Reshaping a minibinder for a Mov34/MPN/PAD-1 family protein

A site that mixes exposed hydrocarbon with charged and polar groups poses a chemical problem: a binder has to cover the oily parts without stranding the polar ones away from water. The target here, a Mov34/MPN/PAD-1 family protein from Nitrososphaeria, offered such a site, with leucine, isoleucine and aromatic side chains lying among glutamates on two helices.

The target sequence was: MSHLKIAIRVSQLIILNQTANLSNPYESCALLLGSKKENLFEIKEVIPMNNRDSSEVSFTMDEIELLKIYKYAESLNTSVVGIFHSHPSKPFPSETDKTFMEINPIPWLIKSTITEEMRCFIFSDSSRGKIDGIEEIEIVIVKD

The starting binder, 63 residues long, was: MRRRRRRRLTPRQRELRAEIEELFEEAREQGITEPEEIIRFFRRKGLKNLGIPFVIEEILEYL

A model of the two together, with the target as the first chain:
Amino acid sequence: MSHLKIAIRVSQLIILNQTANLSNPYESCALLLGSKKENLFEIKEVIPMNNRDSSEVSFTMDEIELLKIYKYAESLNTSVVGIFHSHPSKPFPSETDKTFMEINPIPWLIKSTITEEMRCFIFSDSSRGKIDGIEEIEIVIVKD
Amino acid sequence: MRRRRRRRLTPRQRELRAEIEELFEEAREQGITEPEEIIRFFRRKGLKNLGIPFVIEEILEYL
């Protein structure tokens, strides 16, 4: 398996952009529910979350709300396959993000509210020579 | 002992898992078994950065 991809529907992209715009200049966040088959992560639902930090440079999620989303995902036979958040800066992981990405090695979808660019990254074991273990994942836009 | 030993935890996951395992044993000793109560117990013990997928997944697997 040599190339990871994440599929985002146009309607989902609209929700993500709205989530980022409503929180700007603070970081926004959302969970991505769906599944992974082979090298493809499919997003079935986007769940916007409140950023408890109210910060331009960090975000946290409420633990009880996160638990409810996990139970909801289970009830739909889906799983949490990714995390979205926005930066009022570059669409790349911050040093703080990289710490959490190692703990949560699922796709991290990051949007810059300045450049409007959206990119996706994942932590993988750096035994393959990656300096910080972070890889970029291809985003595939799928029409509804 | 199968699933409590995830085969390839990252170094940071290992550190956090070790901290959580001690707290799980304390919760079990006190009869705390519901996920929401486990979260409240972790809060009382001062565990920080609980609002991330890994921690919630560990709590759900603990049960």

Nothing was measured experimentally; all structures and binding effects were computational predictions.

In the starting model, the binder's second helix and the loop before it lay against target Glu102 and Ile103, while its third and fourth helices covered the target helix bearing Glu63, Leu67 and Tyr70. A script chose the substitutions. Each design was made from, and compared with, the best one so far, called the reference. Substituted positions always belong to the binder, and target residues are marked as such.

1. Glutamate 36 to tryptophan and isoleucine 39 to methionine altered the third helix, where both original residues rested on target Ile64 and Leu67, and the isoleucine also on target Glu63. The design ranked far lower than the starting reference. No reliable binding arrangement emerged, so crowding by the large indole ring was only a possible explanation.

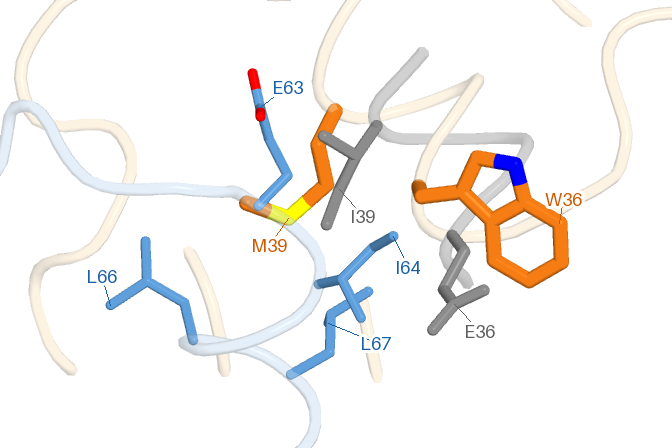
Glutamate 36 to tryptophan and isoleucine 39 to methionine near target Ile64 and Leu67, with old side chains gray, new ones orange and target residues blue. Each close-up shows one of several predicted models, with close polar atoms joined by dashes; the text goes by what most predictions agree on, which may be fewer bonds.

2. Leucine 16 to tryptophan, in the second helix, came with asparagine 49 to isoleucine, in the loop before the fourth. The leucine had grazed target Ile103, and the asparagine had lain against target Phe100. Predicted binding was reduced. The tryptophan settled on target Ile103 and binder Pro53 reached target Tyr70, but the isoleucine made no lasting contact. Uncovering the target phenylalanine may have outweighed those gains.

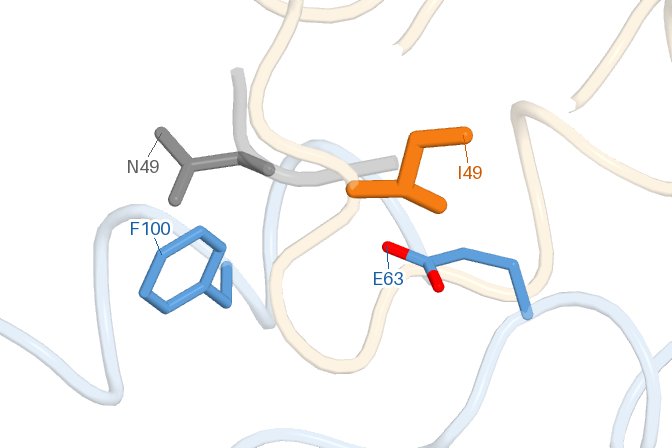
Asparagine 49 to isoleucine, with target Glu63 and Phe100.

3. The fourth helix received phenylalanine 54 to tyrosine and leucine 60 to phenylalanine. Binder Phe54 had touched target Ile103 and hydrogen-bonded through its backbone to target Asn104, while the leucine had covered target Leu67 and Tyr70. The pair was computed to be highly unfavorable. The new tyrosine kept its predecessor's contacts, but position 60 exchanged target Tyr70 for Lys71 and Glu74. Binder Glu57 lost its hydrogen bond to target Tyr70, and binder Arg12 and Arg43 also lost polar links, suggesting that added bulk had shifted the fit.

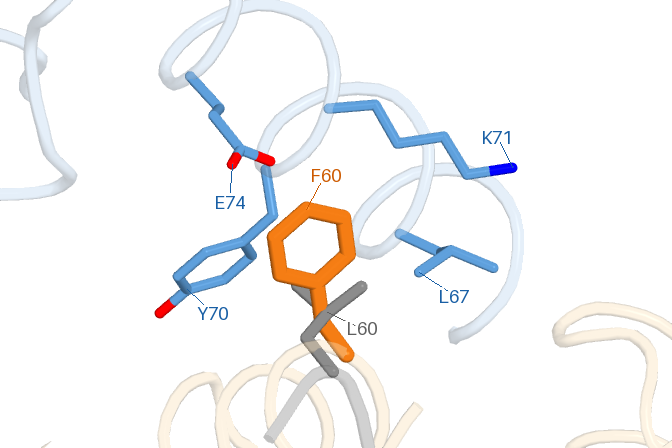
Leucine 60 to phenylalanine, with target Leu67, Tyr70, Lys71 and Glu74.

4. Arginine 12 to tyrosine was combined with phenylalanine 54 to tyrosine, the latter again beside target Ile103 and Asn104. From the second helix, the arginine had spanned target Thr99, Glu102 and Ile103, holding the glutamate by a salt bridge and a backbone hydrogen bond. This design was expected to be a much weaker binder. Position 54 kept its contacts, whereas binder Tyr12 met only target Ile103, and binder Thr10 lost its hydrogen bond to the backbone of target Glu102. A looser hold on that glutamate probably contributed.

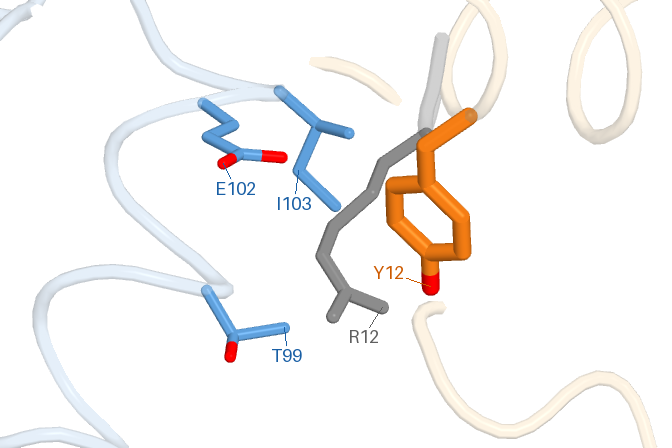
Arginine 12 to tyrosine, with target Thr99, Glu102 and Ile103.

5. Glutamine 13 to isoleucine replaced a second-helix residue that touched target Ile103 and hydrogen-bonded to its backbone; glycine 51 to leucine replaced a loop residue that skimmed target Met61, Glu63 and Leu66. Together they were predicted to be very harmful. The binder could not be placed with confidence. Isoleucine's inability to form side-chain hydrogen bonds, or leucine's bulk in the loop, could have been responsible.

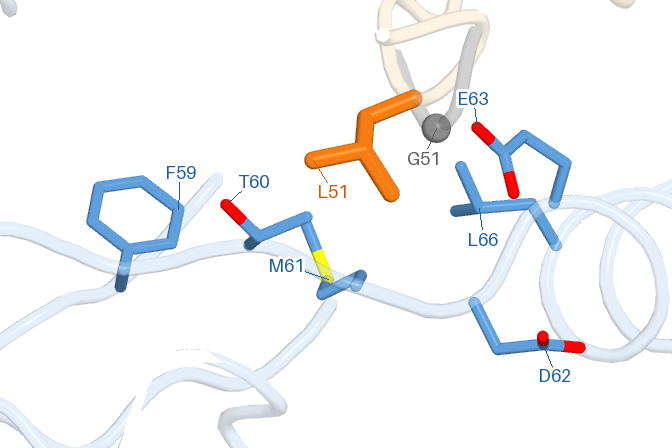
Glycine 51 to leucine, with target Met61, Glu63 and Leu66.

6. Glutamate 36 to lysine reversed a charge beside target Ile64 and Leu67, and glutamate 57 to glycine changed a fourth-helix residue that leaned on and hydrogen-bonded to target Tyr70. Predicted binding was sharply reduced, and no dependable complex resulted. Glycine removes the bonding side chain and tends to destabilize helices, a plausible cause, although the lysine's share was unknown.

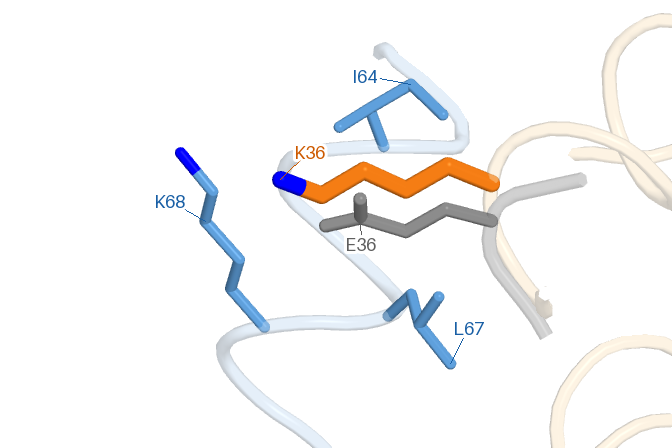
Glutamate 36 to lysine, with target Ile64, Leu67 and Lys68.

7. Arginine 43 to glutamine was paired with proline 53 to lysine. The arginine, on the third helix, had formed salt bridges with target Asp62 and Glu63, close to the like charge of target Arg52. The proline began the fourth helix, against target Ile83 and Asn104. The design ranked much lower, and its position on the target was uncertain. It may have suffered from losing the salt bridges or from bringing a charge into largely nonpolar surroundings.

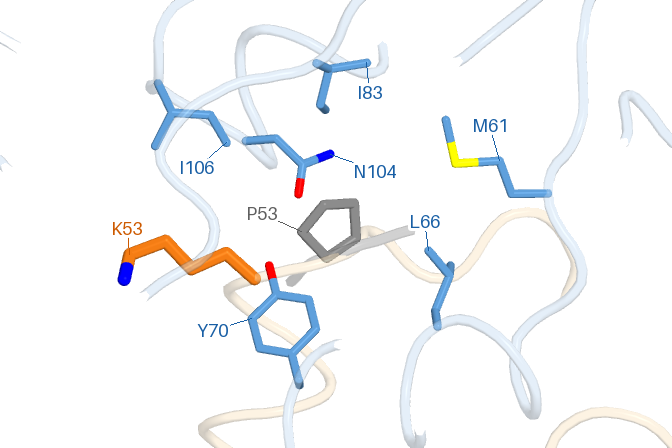
Proline 53 to lysine, with target Leu66, Tyr70, Ile83 and Asn104.

8. Arginine 12 to phenylalanine changed the salt-bridge partner of target Glu102, while proline 53 to glutamine changed the neighbor of target Ile83 and Asn104. The combination was computed to be strongly unfavorable. There was no trustworthy structure to inspect, but the result fitted the idea that an aromatic ring suited position 12 poorly, or that proline's rigidity mattered at position 53.

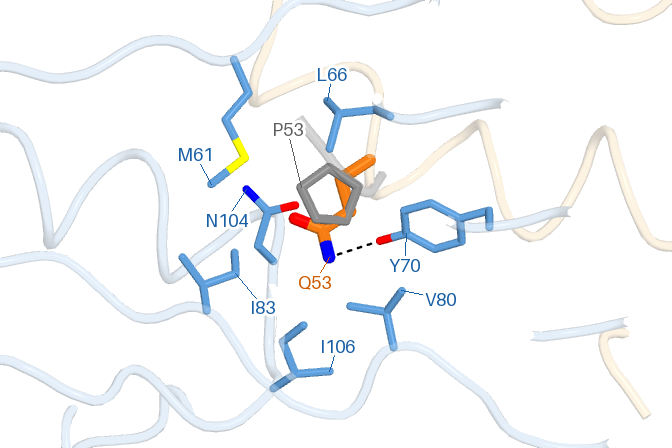
Proline 53 to glutamine, with target Met61, Tyr70, Ile83 and Asn104.

9. Glutamate 36 to glycine and proline 53 to phenylalanine replaced the residues lying, respectively, on target Ile64 and Leu67 and on target Ile83 and Asn104. A weaker binder was expected. The phenyl ring kept the proline's partners and added target Leu31, Met61, Leu66 and Tyr70, while the glycine scarcely reached the target. Binder Arg40 and Leu50 gained contacts, but binder Thr10 and Arg12 lost some around target Glu102, including a backbone hydrogen bond. Filling one region apparently came at another's expense.

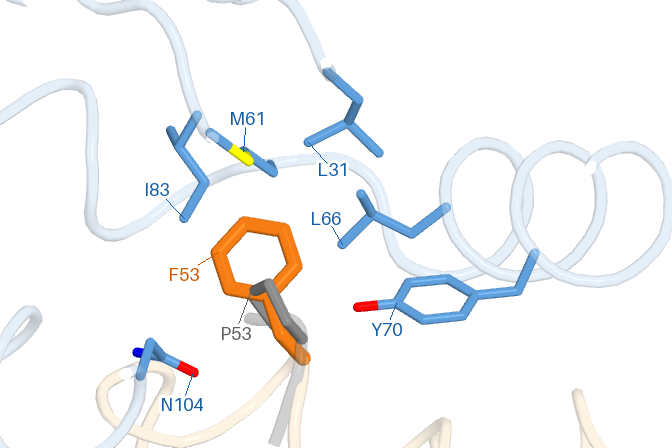
Proline 53 to phenylalanine, with target Leu31, Met61, Leu66 and Tyr70.

10. Arginine 8 to lysine changed a loop residue salt-bridged to target Asp125, and proline 35 to alanine a third-helix residue resting on target Leu67. Predicted binding was essentially unchanged, and the starting design remained the reference. Alanine preserved the nonpolar contact, while lysine only brushed the aspartate, implying that this salt bridge contributed little.

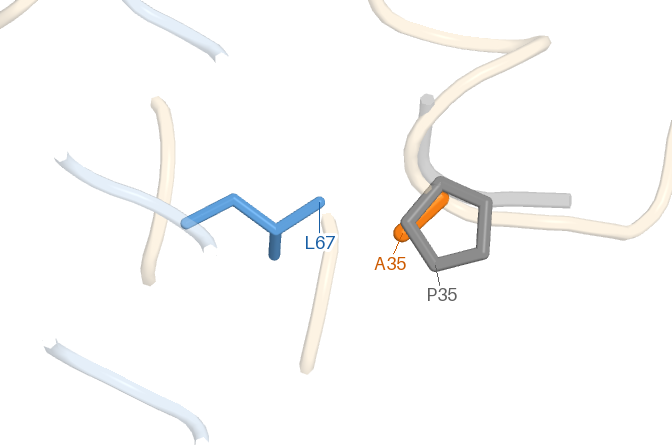
Proline 35 to alanine, with target Leu67.

11. Arginine 12 to glutamine, over target Thr99, Glu102 and Ile103, accompanied leucine 60 to phenylalanine, over target Leu67 and Tyr70. The pair was predicted to be harmful. This time the phenylalanine kept the leucine's partners and added target Lys71, but the glutamine made only faint contact. Binder Thr10 also lost its hydrogen bond to target Glu102, and binder Arg43 its salt bridge to target Asp62. The extra packing seemingly did not repay these losses.

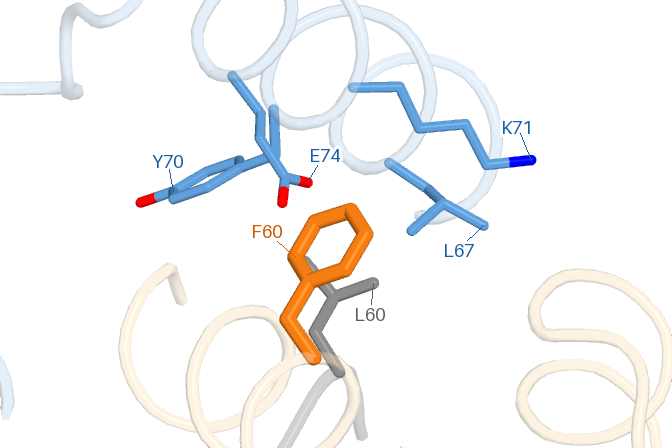
Leucine 60 to phenylalanine, with target Leu67, Tyr70 and Lys71.

12. Proline 11 to arginine and glutamate 21 to aspartate both fell in the second helix. The proline had just reached target Glu102, and the glutamate had no consistent target partner. Predicted binding was improved, making this design the reference. Binder Arg11 formed a backbone hydrogen bond to target Glu102, and the backbones of binder Gly51 and target Met61 also bonded. Unlike proline, arginine has a backbone NH to donate, which may explain the gain. The aspartate stayed out of contact, though an indirect effect remained possible.

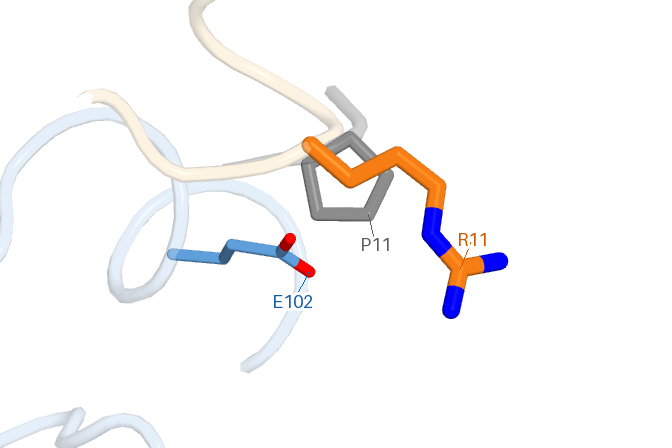
Proline 11 to arginine, with target Glu102.

13. Glutamate 37 to glycine altered a third-helix position with no regular target contact, and isoleucine 52 to glutamine a loop position lying on target Phe100. The design ranked higher, and both substitutions were carried forward. Glutamine stayed against that ring while hydrogen-bonding to target Asn104 and the backbone of target Phe59. Binder Pro53 traded target Ile83 for Tyr70, and binder Asn49 eased away from target Phe100. The likely advantage was a side chain that could both pack and satisfy nearby polar groups.

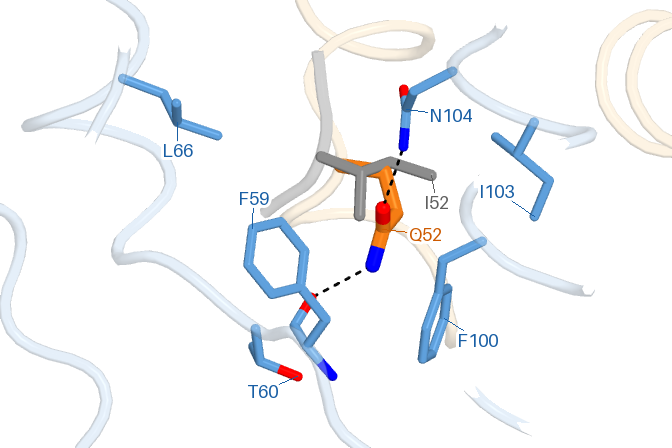
Isoleucine 52 to glutamine, with target Phe59, Phe100 and Asn104.

14. In the same loop came leucine 50 to valine and glycine 51 to asparagine. The leucine had pressed against target Glu63, and the glycine had shared a backbone hydrogen bond with target Met61. The pair was computed to be favorable and entered the reference. Asparagine now lay on target Thr60 instead, and valine hardly reached target Glu63. Binder Arg11 and Gln52 lost their hydrogen bonds to target Glu102 and Phe59, respectively, so the contacts did not readily explain the improvement.

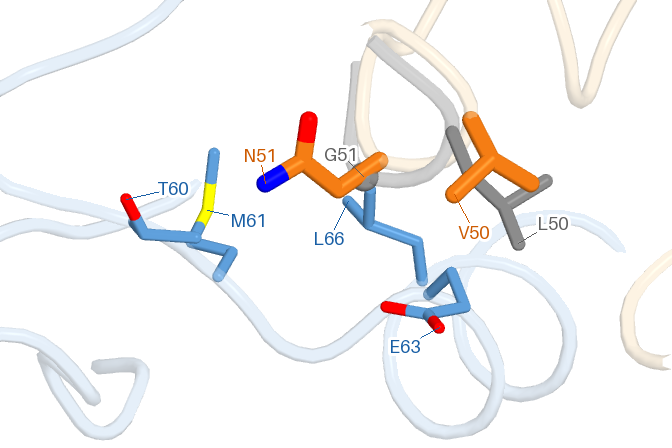
Leucine 50 to valine and glycine 51 to asparagine, with target Thr60, Met61 and Glu63.

15. Arginine 12 to leucine replaced the residue salt-bridged to target Glu102, and asparagine 49 to tyrosine one that now only skirted target Phe100 and Ile103. They were predicted to be harmless, but brought no gain and were not kept. Leucine retained the arginine's packing and backbone hydrogen bond, tyrosine covered target Phe100 and Ile103, and binder Arg11 regained its bond to target Glu102. Packing and backbone geometry may therefore have mattered more than charge at position 12, unless the tyrosine masked a loss.

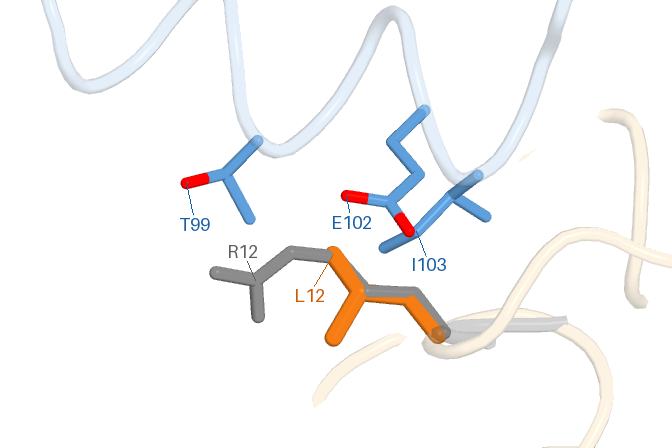
Arginine 12 to leucine, with target Thr99, Glu102 and Ile103.

16. Leucine 16 to valine was tried with asparagine 49 to tyrosine. Both old residues had lightly touched target Ile103, and the asparagine target Phe100 as well. The design ranked about level with the reference, which stayed in place. Valine lost touch with the target, and tyrosine again covered both hydrophobic residues. Having brought no net gain in either pairing, this added packing appeared to be worth little.

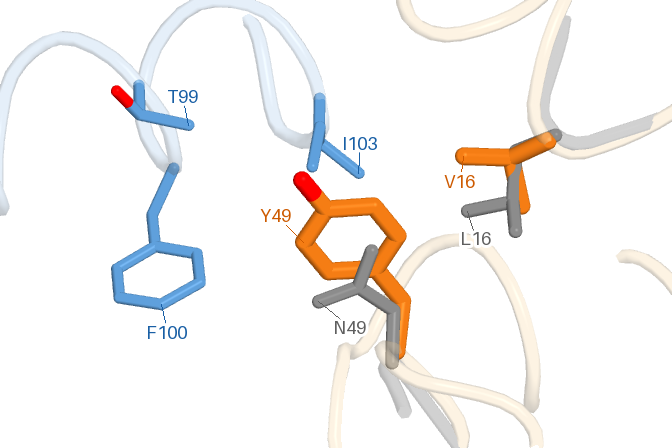
Leucine 16 to valine and asparagine 49 to tyrosine, with target Phe100 and Ile103.

17. Glutamine 13 to arginine was joined by proline 35 to lysine. The glutamine had sat against target Ile103 and Pro105, hydrogen-bonded to the former's backbone, and the proline against target Leu67. Predicted binding was greatly reduced. Arginine touched target Glu102 and Ile103 without that bond, lysine only grazed target Leu67 and Lys71, and contacts shifted in the loop around binder Asn51. As in design 5, losing the glutamine's amide was a plausible cause, though not an isolated one.

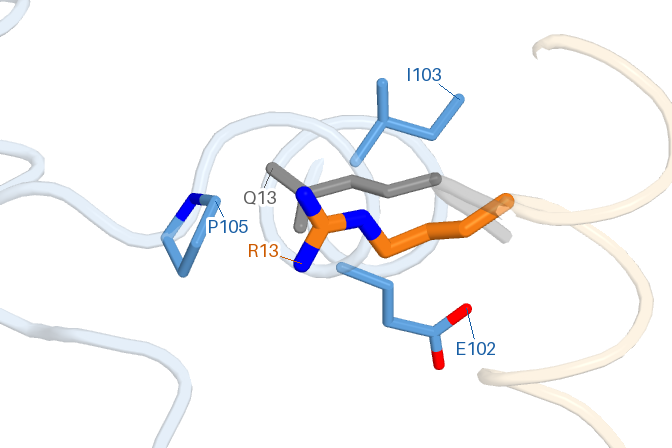
Glutamine 13 to arginine, with target Glu102, Ile103 and Pro105.

18. Arginine 2 to glutamine changed a first-helix residue with no stable target contact, and asparagine 51 to leucine the loop residue on target Thr60. The result was expected to be a far weaker binder. Position 2 remained uninvolved, while leucine lay against target Glu63 instead of the threonine. Together with design 5, this suggested that position 51 needed a backbone shape that glycine and asparagine adopt more easily than leucine.

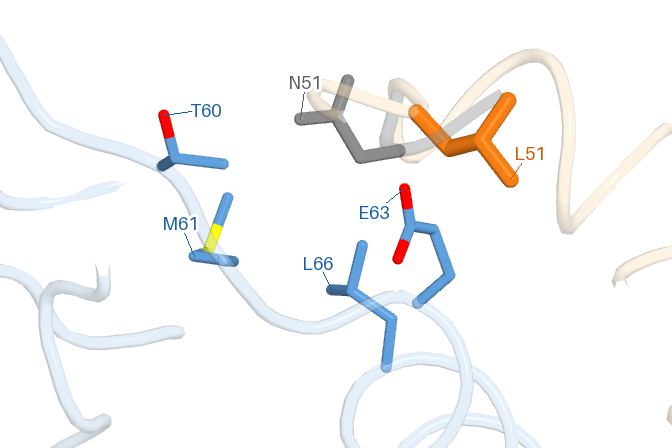
Asparagine 51 to leucine, with target Thr60, Met61 and Glu63.

19. Arginine 43 to leucine replaced the salt-bridge partner of target Glu63, and proline 53 to valine the residue now seated on target Tyr70 and Asn104. This pair was predicted to be severely harmful. Leucine touched the glutamate but could not balance its charge. Valine stayed on target Tyr70 and made a backbone hydrogen bond to target Asn104, yet binder Asn51 left target Thr60. The missing salt bridge, a less constrained loop, or both may have been to blame.

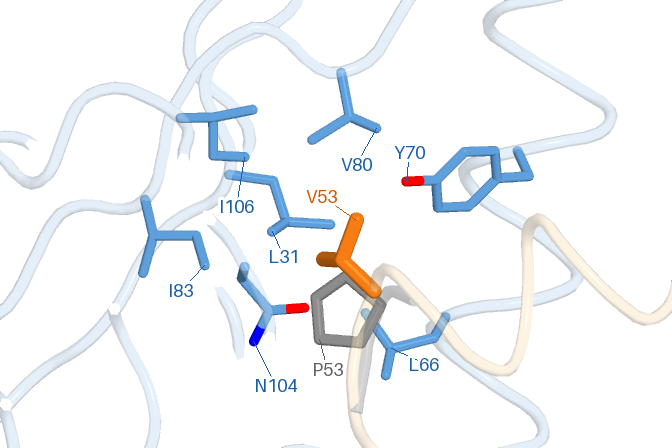
Proline 53 to valine, with target Leu66, Tyr70, Ile83 and Asn104.

The best overall was design 14, which ranked far higher than the start and had a confidently predicted interface. It carried proline 11 to arginine, glutamate 21 to aspartate, glutamate 37 to glycine, leucine 50 to valine, glycine 51 to asparagine and isoleucine 52 to glutamine.

Its sequence was: MRRRRRRRLTRRQRELRAEIDELFEEAREQGITEPEGIIRFFRRKGLKNVNQPFVIEEILEYL

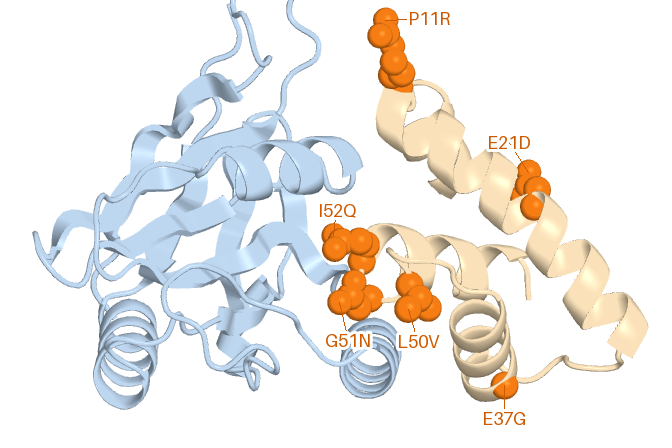
The whole final complex, with the target pale blue, the binder pale orange and side chains that differ from the start as orange spheres.

Because substitutions came in pairs, the preferences of single positions remained inferences. Around target Glu102 and Ile103, the predictions favored preserving hydrogen bonds that involve the backbone. Binder Thr10 and Gln13 supplied the polar side chains, position 12 accepted the aliphatic reach of arginine or leucine, and arginine appeared preferable to proline at position 11. Along target Glu63 to Tyr70, the favored designs kept moderately sized hydrophobic residues at binder Ile39, Ile56 and Leu60, flanked by the salt bridge of binder Arg43 and the hydrogen bond of binder Glu57.

Between those patches, the predictions favored amide side chains at binder positions 51 and 52, facing target Thr60, Phe100 and Asn104, followed by the binder's rigid Pro53 and its Phe54 on target Ile103. They disfavored designs with aromatic rings at binder positions 12, 36 or 60, leucine at 51, tyrosine at 54, or any of the tested replacements for binder Gln13, Glu36, Arg43 and Pro53. On the whole, they rewarded well-placed polar groups around the existing hydrophobic contacts more than added bulk.